# Study Guide: An Antibody Fv Against a Cation Transporter

The target is a cation transporter from Candidatus Woesearchaeota archaeon, possibly one domain of it.

Target sequence: MKKVNIKIKGMHCPSCEILIQDILEETEGVKKAKVSLKTNSAEIEFDEKEVQLDYLKSLIRQEGYKIE

Starting design, VH and VL: VH: EVQLVESGAEVKKPGASVKVSCKASGYTFTSKSIHWVRQAPGQRLEWMGWIRPDDGRTKYSQKFQDRVTITRDTSASTAYMELSSLRSEDTAIYYCARFARGYSPSSGGGSPSYTSYWGQGTLVTVSS VL: QSALTQPASVSGSPGQSITISCTGTSSEVGLSIRFSWFQQHPGKAPKLMLYDVYNRPSGVSSRFSGSKSGNTASLTISGLQAEDEADYYCSSRDAILGYVFGGGTKLTVL

Here is the predicted structure of the unmutated complex.
């Protein structure tokens, strides 16, 4: 189980947090995701044997956001 | 193989409650949300809510939030949906469902995937 | 909040192509751009046909394809067959409302 913090650019509204969080948490291998507009970040707890971080980043990018 | 098996059909009087069970197998029950969706005869699918079985967090549709309670028993790999203060318009088929986004070589040959598994549906009839 | 609007019915002959539309509320806060489509035969649970607008799950025929233009997602079925006769629902996520389903479209194959 791995825990990471990712900086996300382009979040402008509360619904961005909820949608990104929901998509991440429905992903196999993701235990918990906390997305914060306040800190422009996502904190993700996941099993690296089940899902790769690059895939999780791709889900965020597909919603139209940039990752640092 | 992922399976969701629901409890049998129910007949209820107005004002009663009904509790439908959804037993999951073929995956780690605590790893994915279980959703409840109903469909009245000839009507659209209506989402009622979900539960995350790991920690018991729920989200309810605003339409149902004052009458629905979704719970789980992790030792039985079972989710439950209870709808109270039943009315005749609550006559419907009640489905449990598991939606999962994945990236699995065994499931999708090493590509992104999204899966949808549904229970067989539970008919609840509310009649006076 | 967000609503998904579908035509009540569409029809086509075997071998033809048909398209079912699904229109969301204009870019109001909360509705995801990730539309899904479900097929439902009478007495059966829904089956996922498309997710994230364009993608087919494993085992779904390539005759089913999806597109999006503005706030309208579309499901196209080419080479219509009798077994395609069913109800079709679009769906998406809404940050506030949760999962949202369209009203459904009955496809008749004549």
């Amino acid at each position: 189980m791995k825990k990471v913090n990712i900086k996300i650019k382009g979040m402008h509204c509360p619904s961005c947090e909820i949608l990104i969080q929901d998509i991440l948490e429905e992903t196999e291998g993701v235990k918990k995701a906390k997305v914060s507009l306040k800190t422009n970040s996502a904190e993700i707890e996941f099993d690296e044997k089940e899902v790769q971080l690059d895939y999780l980043k791709s889900l965020i990018r597909q919603e139209g956001y940039k990752i640092e | 193989e992922v399976q969701l098996v629901e409890s049998g059909a129910e007949v209820k009087k107005p004002g009663a409650s009904v509790k439908v069970s959804c037993k999951a197998s073929g995956y780690t029950f605590t790893s994915k949300s279980i959703h409840w969706v109903r469909q009245a005869p000839g009507q659209r699918l209506e989402w009622m809510g979900w539960i995350r079985p790991d920690d018991g967090r729920t989200k309810y549709s605003q339409k149902f939030q004052d009458r629905v309670t979704i719970t789980r028993d992790t030792s039985a790999s079972t989710a439950y949906m209870e709808l109270s203060s039943l009315r005749s318009e609550d006559t419907a088929i009640y489905y449990c469902a598991r939606f999962a986004r994945g990236y699995s070589p065994s499931s999708g040959g090493g590509s992104p995937s999204y899966t949808s598994y549904w229970g067989q549906g539970t008919l609840v009839t509310v009649s006076s | 909040q967000s609503a998904l609007t579908q035509p009540a019915s569409v029809s086509g002959s075997p071998g033809q192509s048909i398209t079912i539309s699904c229109t969301g509320t204009s870019s109001e806060v909360g509705l995801s751009i990730r539309f899904s489509w479900f097929q439902q035969h009478p007495g059966k649970a829904p089956k996922l046909m498309l997710y994230d607008v364009y993608n087919r799950p494993s085992g779904v025929s390539s005759r089913f394809s999806g597109s999006k233009s503005g706030n309208t997602a579309s499901l196209t079925i080419s080479g219509l067959q009798a077994e395609d006769e069913a109800d079709y629902y679009c769906s998406s996520r809404d940050a506030i409302l949760g999962y949202v389903f369209g009203g459904g479209t009955k496809l008749t194959v004549l």

Every structure and every binding effect described here is computed, not measured. Residues are numbered sequentially along each chain, not by an antibody scheme.

## 1. VH R52L + VH Y114Q

**Problem.** In CDR-H2, leucine replaces a charged arginine; in CDR-H3, glutamine replaces tyrosine. How does this variant compare with the starting design, the first incumbent?

**Solution.** The variant is predicted to bind worse, so the incumbent stays. VH Arg52 hydrogen-bonds to the backbone of target Glu25 and Lys31 and rests against Glu25; Leu52 only grazes Lys31. VH Tyr114 brushes target Glu26, and Gln114 has no steady contact. Leucine's inability to hydrogen-bond through its side chain probably matters, though the pair is not separated.

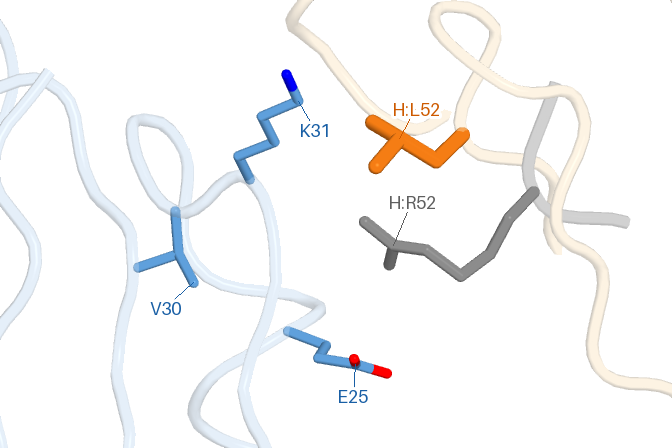
VH R52L beside target Glu25, Val30 and Lys31, with the old side chain gray, the new one orange and the target blue. Here and below, any dashes link polar atoms that lie close in one sampled model; the text follows the consensus of the predictions, so the two can differ.

## 2. VH K32R + VH Y103I + VL I33R + VL R93N

**Problem.** CDR-H1 swaps one basic residue for another, CDR-H3 trades tyrosine for isoleucine, CDR-L1 gains an arginine and CDR-L3 loses one. What is the net effect?

**Solution.** This variant is inferior by the score, and the incumbent is kept. VH Arg32 gains hydrogen bonds to the target backbone from Glu25 to Val30, and VL Arg33 lies against Gln62. VH Ile103 still contacts Tyr55. VL Arg93, however, has a salt bridge with Glu26 that Asn93 cannot make. That lost charge pair may contribute, but four mutations came together.

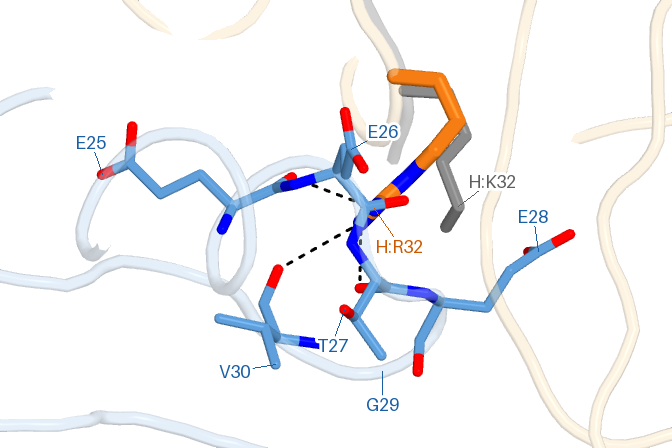
VH K32R beside target residues Glu25 to Val30.

## 3. VH K32E + VH K59F + VH Y114K + VL R34H

**Problem.** CDR-H1 reverses a charge, CDR-H2 swaps lysine for phenylalanine, CDR-H3 gains a lysine, and CDR-L1 trades arginine for histidine. Can the interface absorb all four?

**Solution.** It underperforms in silico by a wide margin; nothing is carried forward. The model cannot place this complex reliably, so its new contacts cannot be read. In the incumbent, VH Lys32 lies against target Thr27 and Glu28, while VL Arg34 pairs with Glu63 and hydrogen-bonds to Gln62 and the backbone of Leu59. Placing a negative charge at VH 32, near acidic residues, is a likely liability, though not an isolated one.

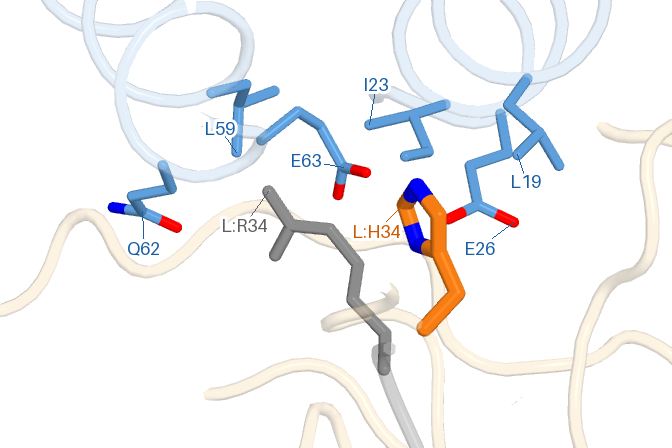
VL R34H laid onto the earlier design's pose, near target Ile23, Leu59, Gln62 and Glu63.

## 4. VL G30M + VL A95Y

**Problem.** Two small residues, one in CDR-L1 and one in CDR-L3, become large. Does more bulk mean better binding?

**Solution.** The score barely moves, and the incumbent remains. VL Ala95 nestles against target Ser15, Ile18 and Leu19. Tyr95 keeps Leu19, hydrogen-bonds to Tyr65, and makes a hydrogen bond to Ser15 through its own backbone. VL Met30 loses Gly30's faint touch on Ser15 and Leu19. The new contacts may simply offset the lost ones.

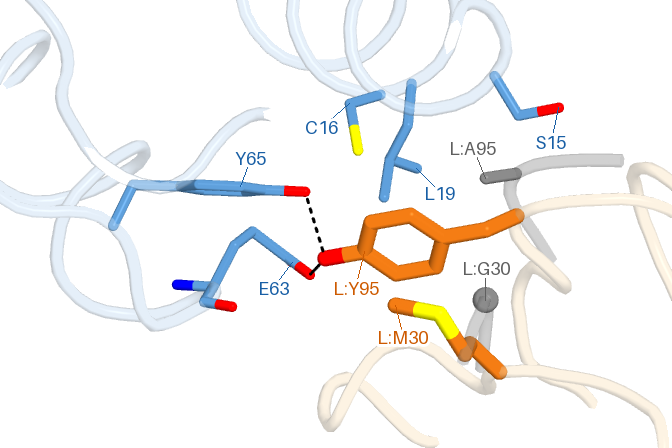
VL A95Y + VL G30M, with the old binder laid onto the new pose, near target Ser15, Leu19 and Tyr65.

## 5. VH Y114E + VL I33G

**Problem.** CDR-H3 exchanges an aromatic ring for a negative charge, and CDR-L1 loses a greasy side chain. What follows?

**Solution.** Predicted binding is worse, leaving the incumbent in place. VH Glu114 has no steady contact where Tyr114 grazes target Glu26. VL Ile33 brushes Gln62 and Glu63; Gly33 hydrogen-bonds to Glu63 through its backbone. The pose shifts, and VH Arg101 loses its backbone hydrogen bond with Glu26. A negative charge at VH 114 plausibly suits this acidic neighborhood poorly.

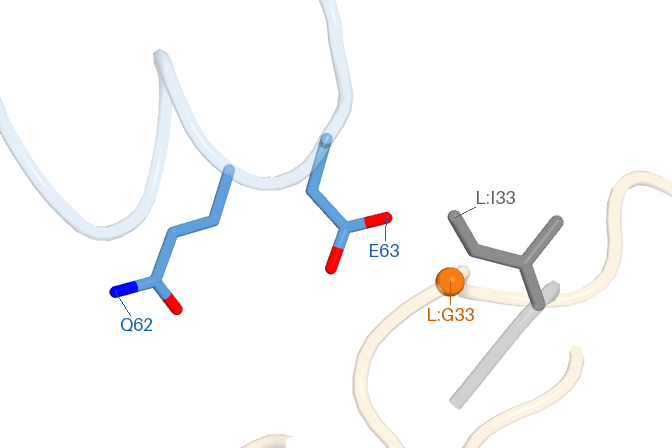
VL I33G beside target Gln62 and Glu63.

## 6. VH R52S + VH R57I + VH R98K + VL A95S

**Problem.** Two CDR-H2 arginines disappear, one in CDR-H3 becomes lysine, and a CDR-L3 alanine becomes serine. Where does this leave the prediction?

**Solution.** By the score, the variant is on a par with the incumbent, which stays. VH Ser52 hydrogen-bonds to target Gln21 and Glu25, partly covering for Arg52. VH Ile57 gives up a salt bridge with Glu25, and Lys98 only brushes Glu28, which Arg98 pairs with. VL Ser95 keeps a backbone hydrogen bond to Ser15. VH Trp50 also gains contacts with Ile18 and Gln21, possibly compensating for the lost charge pairs.

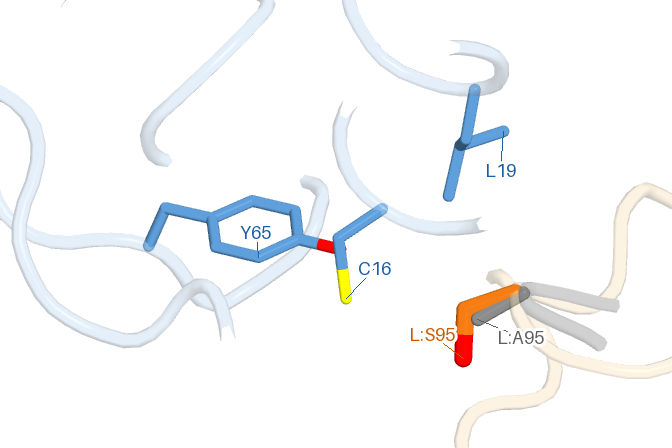
VL A95S, with the old binder laid onto the new pose, near target Cys16, Leu19 and Tyr65.

## 7. VH R101S + VL Y99R

**Problem.** One arginine leaves CDR-H3 while another enters CDR-L3. Is the exchange even?

**Solution.** No: this variant is predicted to bind worse, and the incumbent holds. VH Arg101 pairs with target Glu26 and reaches Ile23, Thr27 and Leu59; Ser101 contacts only Glu28. VL Arg99 does form a salt bridge with Glu26, where Tyr99 makes a hydrogen bond. The pose also shifts. Serine is probably too short to replace arginine's broad reach.

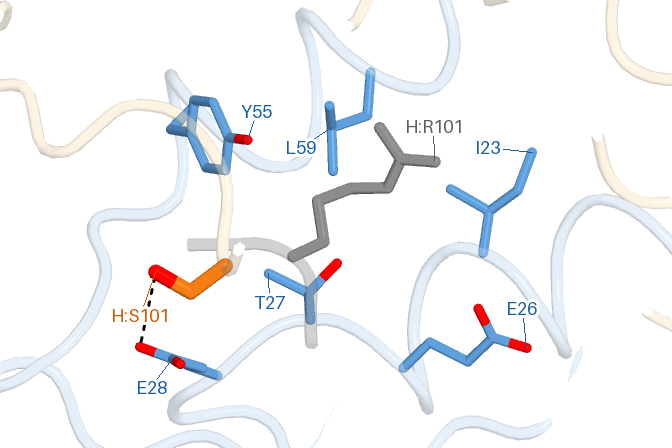
VH R101S among target Ile23, Glu26, Thr27, Glu28 and Leu59.

## 8. VH Y114F + VL Y99N

**Problem.** CDR-H3 loses a hydroxyl but keeps its ring; CDR-L3 loses a ring altogether. Does either change register?

**Solution.** There is no real difference in silico, so the incumbent stands. VH Phe114 grazes target Glu26 just as Tyr114 does. VL Asn99 drops the tyrosine's hydrogen bond to Glu26. Elsewhere, VH Lys59 gains a salt bridge with Asp22 and VL Ser32 a hydrogen bond to Glu63, which may balance the loss.

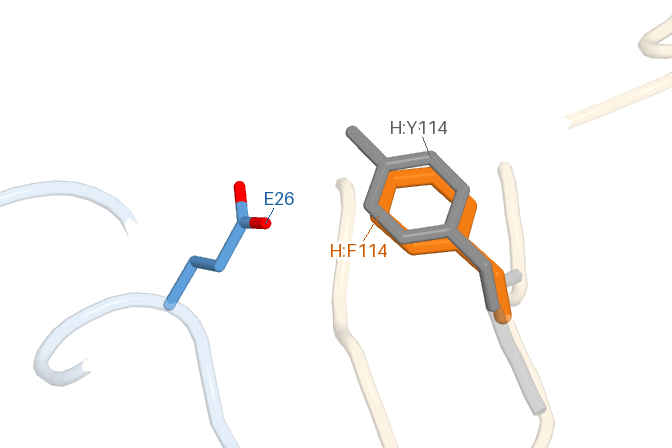
VH Y114F beside target Glu26.

## 9. VH R52K + VH A100R

**Problem.** CDR-H2 keeps its positive charge in a different form, and CDR-H3 gains a new one. Does extra charge help?

**Solution.** The result is roughly a tie, and neither mutation is adopted. VH Lys52 forms a salt bridge with target Glu25 but loses Arg52's hydrogen bonds to the backbone. VH Arg100 pairs with Glu28, which Ala100 merely rests against. VH Arg101 loses its backbone hydrogen bond with Glu26, so the added charge pairs may only repay other losses.

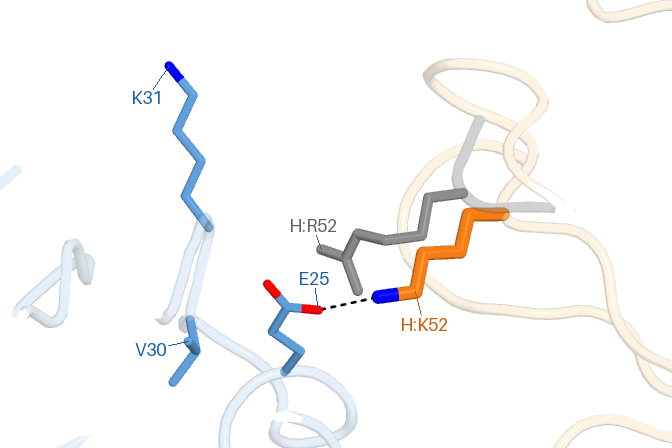
VH R52K beside target Glu25, Val30 and Lys31.

## 10. VH Y114N + VL L31I

**Problem.** CDR-H3 swaps tyrosine for a small polar residue, while CDR-L1 exchanges leucine for its isomer. Which way does the prediction go?

**Solution.** The variant underperforms in silico; the incumbent is unchanged. VH Asn114 loses Tyr114's light touch on target Glu26, whereas VL Ile31 brushes Leu19 much as Leu31 does. New contacts to Asp22 and Glu63 do not rescue the score. Losing the aromatic ring is a plausible cause, but the pair leaves this open.

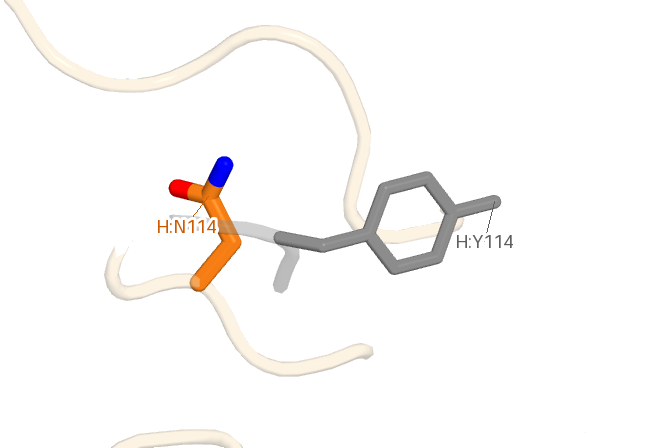
VH Y114N, with the old binder laid onto the new pose and no target residue close enough to be drawn.

## 11. VH R101K + VL V29Q

**Problem.** CDR-H3 keeps its charge but changes its side chain, and CDR-L1 trades a nonpolar residue for a polar one. Is charge alone enough?

**Solution.** The two designs are nearly level by the score, and the incumbent stays. VH Lys101 has no steady contact, despite Arg101's many. VL Gln29 still grazes target Ser15 but not Cys13. The pose shifts, bringing VH Lys32 into a salt bridge with Glu28 and Lys59 into one with Asp22. These may compensate, yet the contacts do not fully explain so small a change.

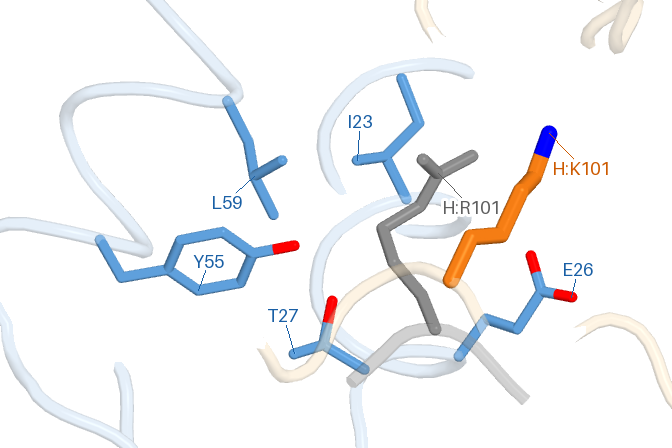
VH R101K near target Ile23, Glu26, Thr27, Tyr55 and Leu59.

## 12. VL G30R + VL S32N

**Problem.** CDR-L1 gains a positive charge at one position and a larger polar side chain at another. What do they do together?

**Solution.** The pair outperforms the incumbent in silico, and both mutations are carried forward. VL Asn32 stays against target Leu19, as Ser32 does, and adds a hydrogen bond to Glu63. VL Arg30 only brushes Ser15 and Leu19, like Gly30. Added positive charge may favor this acidic target generally, but the separate contributions are unknown.

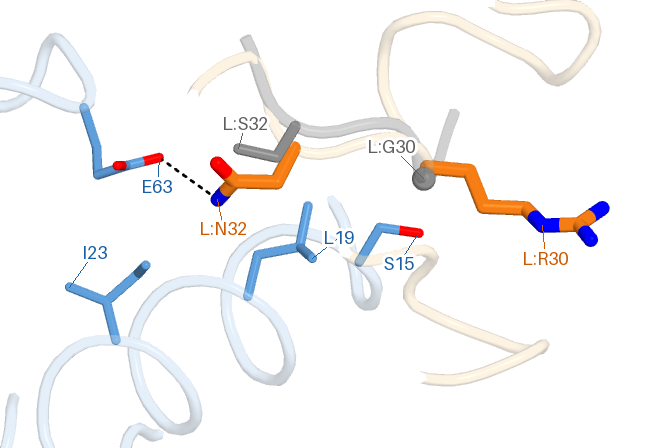
VL S32N + VL G30R near target Ser15, Leu19, Ile23 and Glu63.

## 13. VH D54G + VH R57Y + VH Y103R + VL Y99D

**Problem.** CDR-H2 loses two charged residues, CDR-H3 gains an arginine, and CDR-L3 gains an aspartate. Does the new arginine pay for the rest?

**Solution.** Predicted binding is far worse, and the new incumbent stays. VH Arg103 contacts target Glu28, Glu50 and Val51, leaving Tyr55. But VH Tyr57 loses Arg57's salt bridge with Glu25, and VL Asp99 loses Tyr99's hydrogen bond to Glu26. Losing positive charge and adding negative charge opposite acidic residues is a likely burden, shared among four mutations.

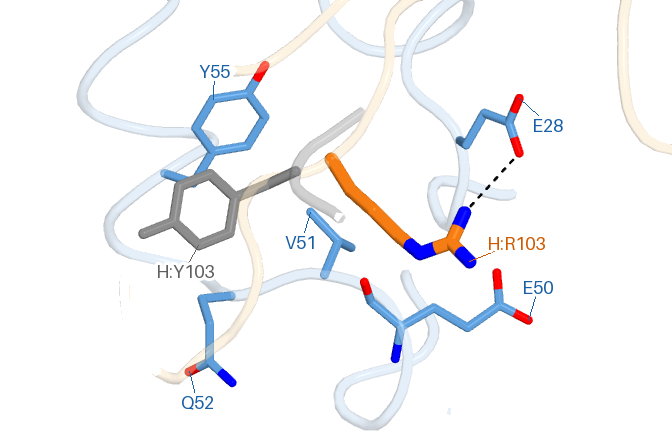
VH Y103R near target Glu28, Glu50, Val51, Gln52 and Tyr55.

## 14. VL R30Y + VL L31V + VL D94S + VL Y99H

**Problem.** Position 30 now starts from the incumbent's arginine. CDR-L1 trades that charge for an aromatic ring and trims a leucine, while CDR-L3 changes two polar residues. Does the light chain notice?

**Solution.** Hardly: the score is about the same, and all four are left behind. VL Tyr30 rests against target Leu19 more firmly than Arg30. Val31 loses a faint touch there, Ser94 keeps one, and His99 drops the hydrogen bond to Glu26. The gain at Leu19 may offset the losses.

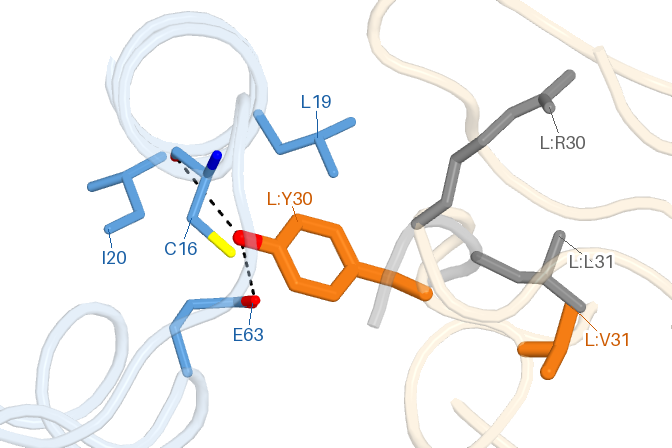
VL R30Y + VL L31V, with the old binder laid onto the new pose, near target Cys16, Leu19, Ile20 and Glu63.

## 15. VH S33A + VH R52Q + VH A100S + VL I33R

**Problem.** CDR-H1 loses a hydroxyl, CDR-H2 loses a charge, CDR-H3 gains a hydroxyl, and CDR-L1 gains an arginine. Where does the balance fall?

**Solution.** This variant is superior by the score, and all four mutations join the incumbent. VH Ser100 adds a hydrogen bond to target Glu28 while staying against it. VH Gln52 only grazes Glu25, losing Arg52's salt bridge, but VH Asp55 gains one with Lys32. VH Ala33 and VL Arg33 have no steady contact. The polar match at Glu28 may help; no single mutation earns the credit.

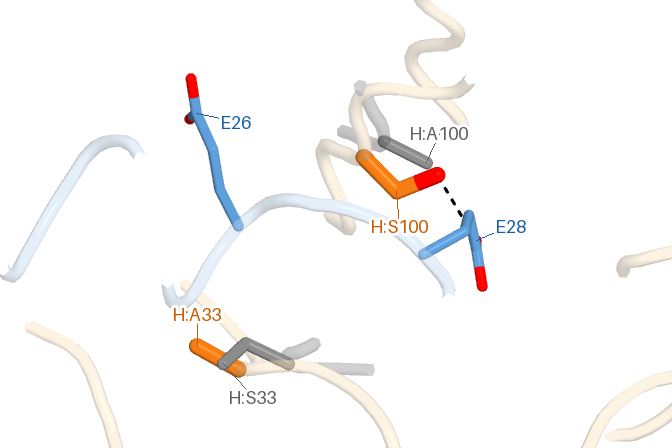
VH A100S + VH S33A near target Glu26 and Glu28.

## 16. VH S100D + VL V29K

**Problem.** CDR-H3 gains a negative charge, and CDR-L1 a positive one. Do they cancel out?

**Solution.** They do not: the variant is predicted to bind far worse, and the incumbent stays. VH Asp100 sits close to target Glu28, where Ser100 hydrogen-bonds. VL Lys29 remains against Cys13, as Val29 does. VH Lys32 loses contacts with Thr27 and Val30, and VH Asp55 loses its salt bridge with Lys32. Repulsion between Asp100 and Glu28 is the likeliest reason.

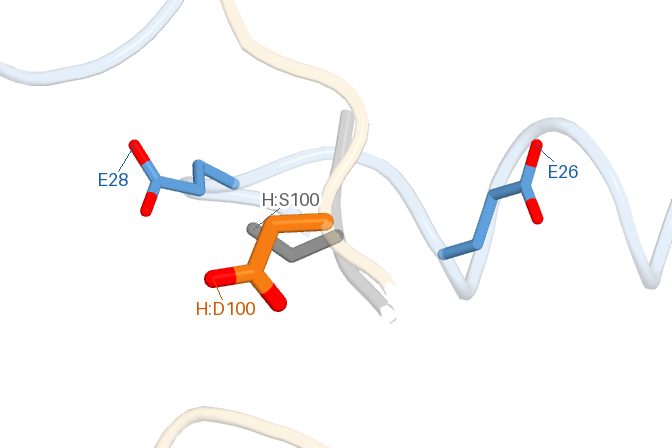
VH S100D near target Glu26 and Glu28.

## 17. VH Y103S + VH P105F

**Problem.** Within CDR-H3, one aromatic ring disappears and another appears two positions along. Does the position matter?

**Solution.** Little changes in silico, and the incumbent is retained. VH Ser103 still touches target Tyr55 and adds Val51. VH Phe105 lies against Lys49, Glu50, Val51 and Gln52, where Pro105 has no steady contact. These extra contacts bring no predicted gain, and the contacts alone do not show why.

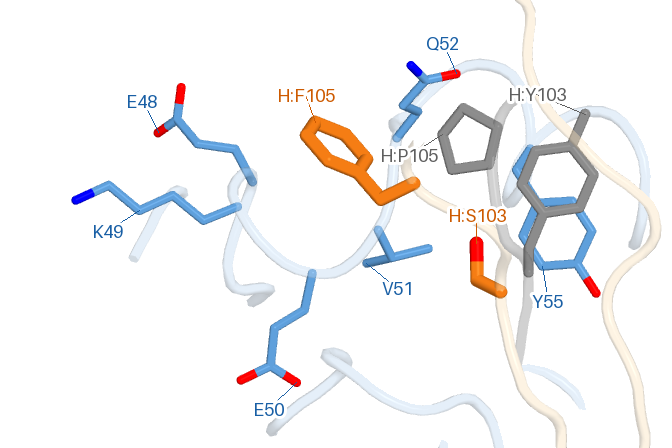
VH Y103S + VH P105F near target Lys49, Glu50, Val51, Gln52 and Tyr55.

## 18. VH K32R + VH Y103L + VL N32Y + VL R93K

**Problem.** Two basic residues are exchanged for other basic ones, CDR-H3 swaps tyrosine for leucine, and CDR-L1 gains a ring. Are these safe substitutions?

**Solution.** The variant is inferior by the score, so the incumbent survives. VH Arg32 keeps its backbone hydrogen bonds, VH Leu103 still meets target Tyr55, and VL Lys93 retains the salt bridge with Glu26. VL Tyr32 leaves Leu19 for Ile23 and Glu63, and VH Tyr114 loses its hydrogen bond to Glu26. That last loss may matter, but the direct replacements offer no clear explanation.

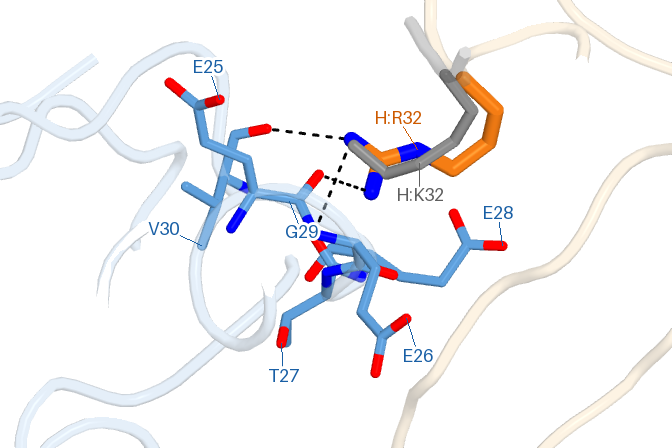
VH K32R beside target residues Glu25 to Val30.

## The overall best

The best design is the incumbent from variant 15. It carries VH S33A + R52Q + A100S and VL G30R + S32N + I33R, and is predicted to bind far better than the start. Confidence in its modelled interface is moderate.

Final design, VH and VL: VH: EVQLVESGAEVKKPGASVKVSCKASGYTFTSKAIHWVRQAPGQRLEWMGWIQPDDGRTKYSQKFQDRVTITRDTSASTAYMELSSLRSEDTAIYYCARFSRGYSPSSGGGSPSYTSYWGQGTLVTVSS VL: QSALTQPASVSGSPGQSITISCTGTSSEVRLNRRFSWFQQHPGKAPKLMLYDVYNRPSGVSSRFSGSKSGNTASLTISGLQAEDEADYYCSSRDAILGYVFGGGTKLTVL

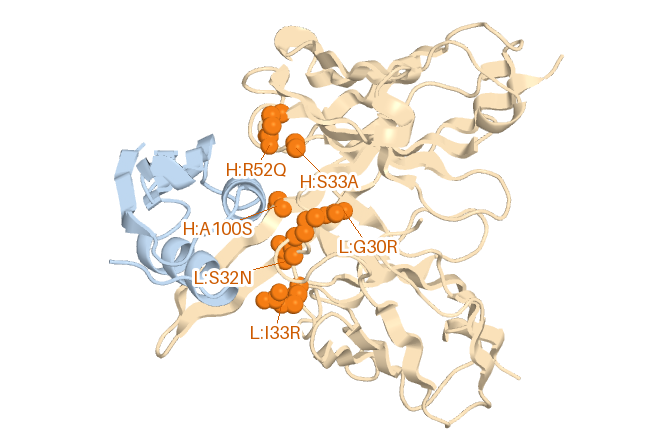
The whole final complex, with the target pale blue, the binder pale orange and the side chains that differ from the start shown as orange spheres.

## What this target wants from a binder

The predictions favor a binder with well-placed positive and polar side chains, because the target presents Asp22, Glu25, Glu26, Glu28 and Glu63.

In VH, they favor Lys32, Arg57, Arg98 and Arg101, although lysine at 101 and a group including R57I and R98K score about level. Position 100 suits small, polar serine; aspartate there is the clearest thing to avoid. Position 52 tolerates several polar residues, while leucine appears only in a losing pair. Position 114 favors an aromatic ring: phenylalanine holds level, but all four polar or charged replacements sit in losing variants. Tyr103 is useful against Tyr55, not indispensable.

In VL, Arg34 and Arg93 serve the acidic patch, and their replacements appear only in losing groups. Asn32 suits the spot between Leu19 and Glu63. Position 95 accepts alanine, serine or tyrosine beside Ser15 and Leu19. Position 99 tolerates asparagine and perhaps histidine, while aspartate appears in a far worse group. Arginine at 33 appears in both a losing and a winning group, so its value is unresolved.

Above all, avoid placing negative charge against the acidic patch, and do not assume that more contacts mean better predicted binding. Most mutations were tested together, so these remain leanings rather than rules.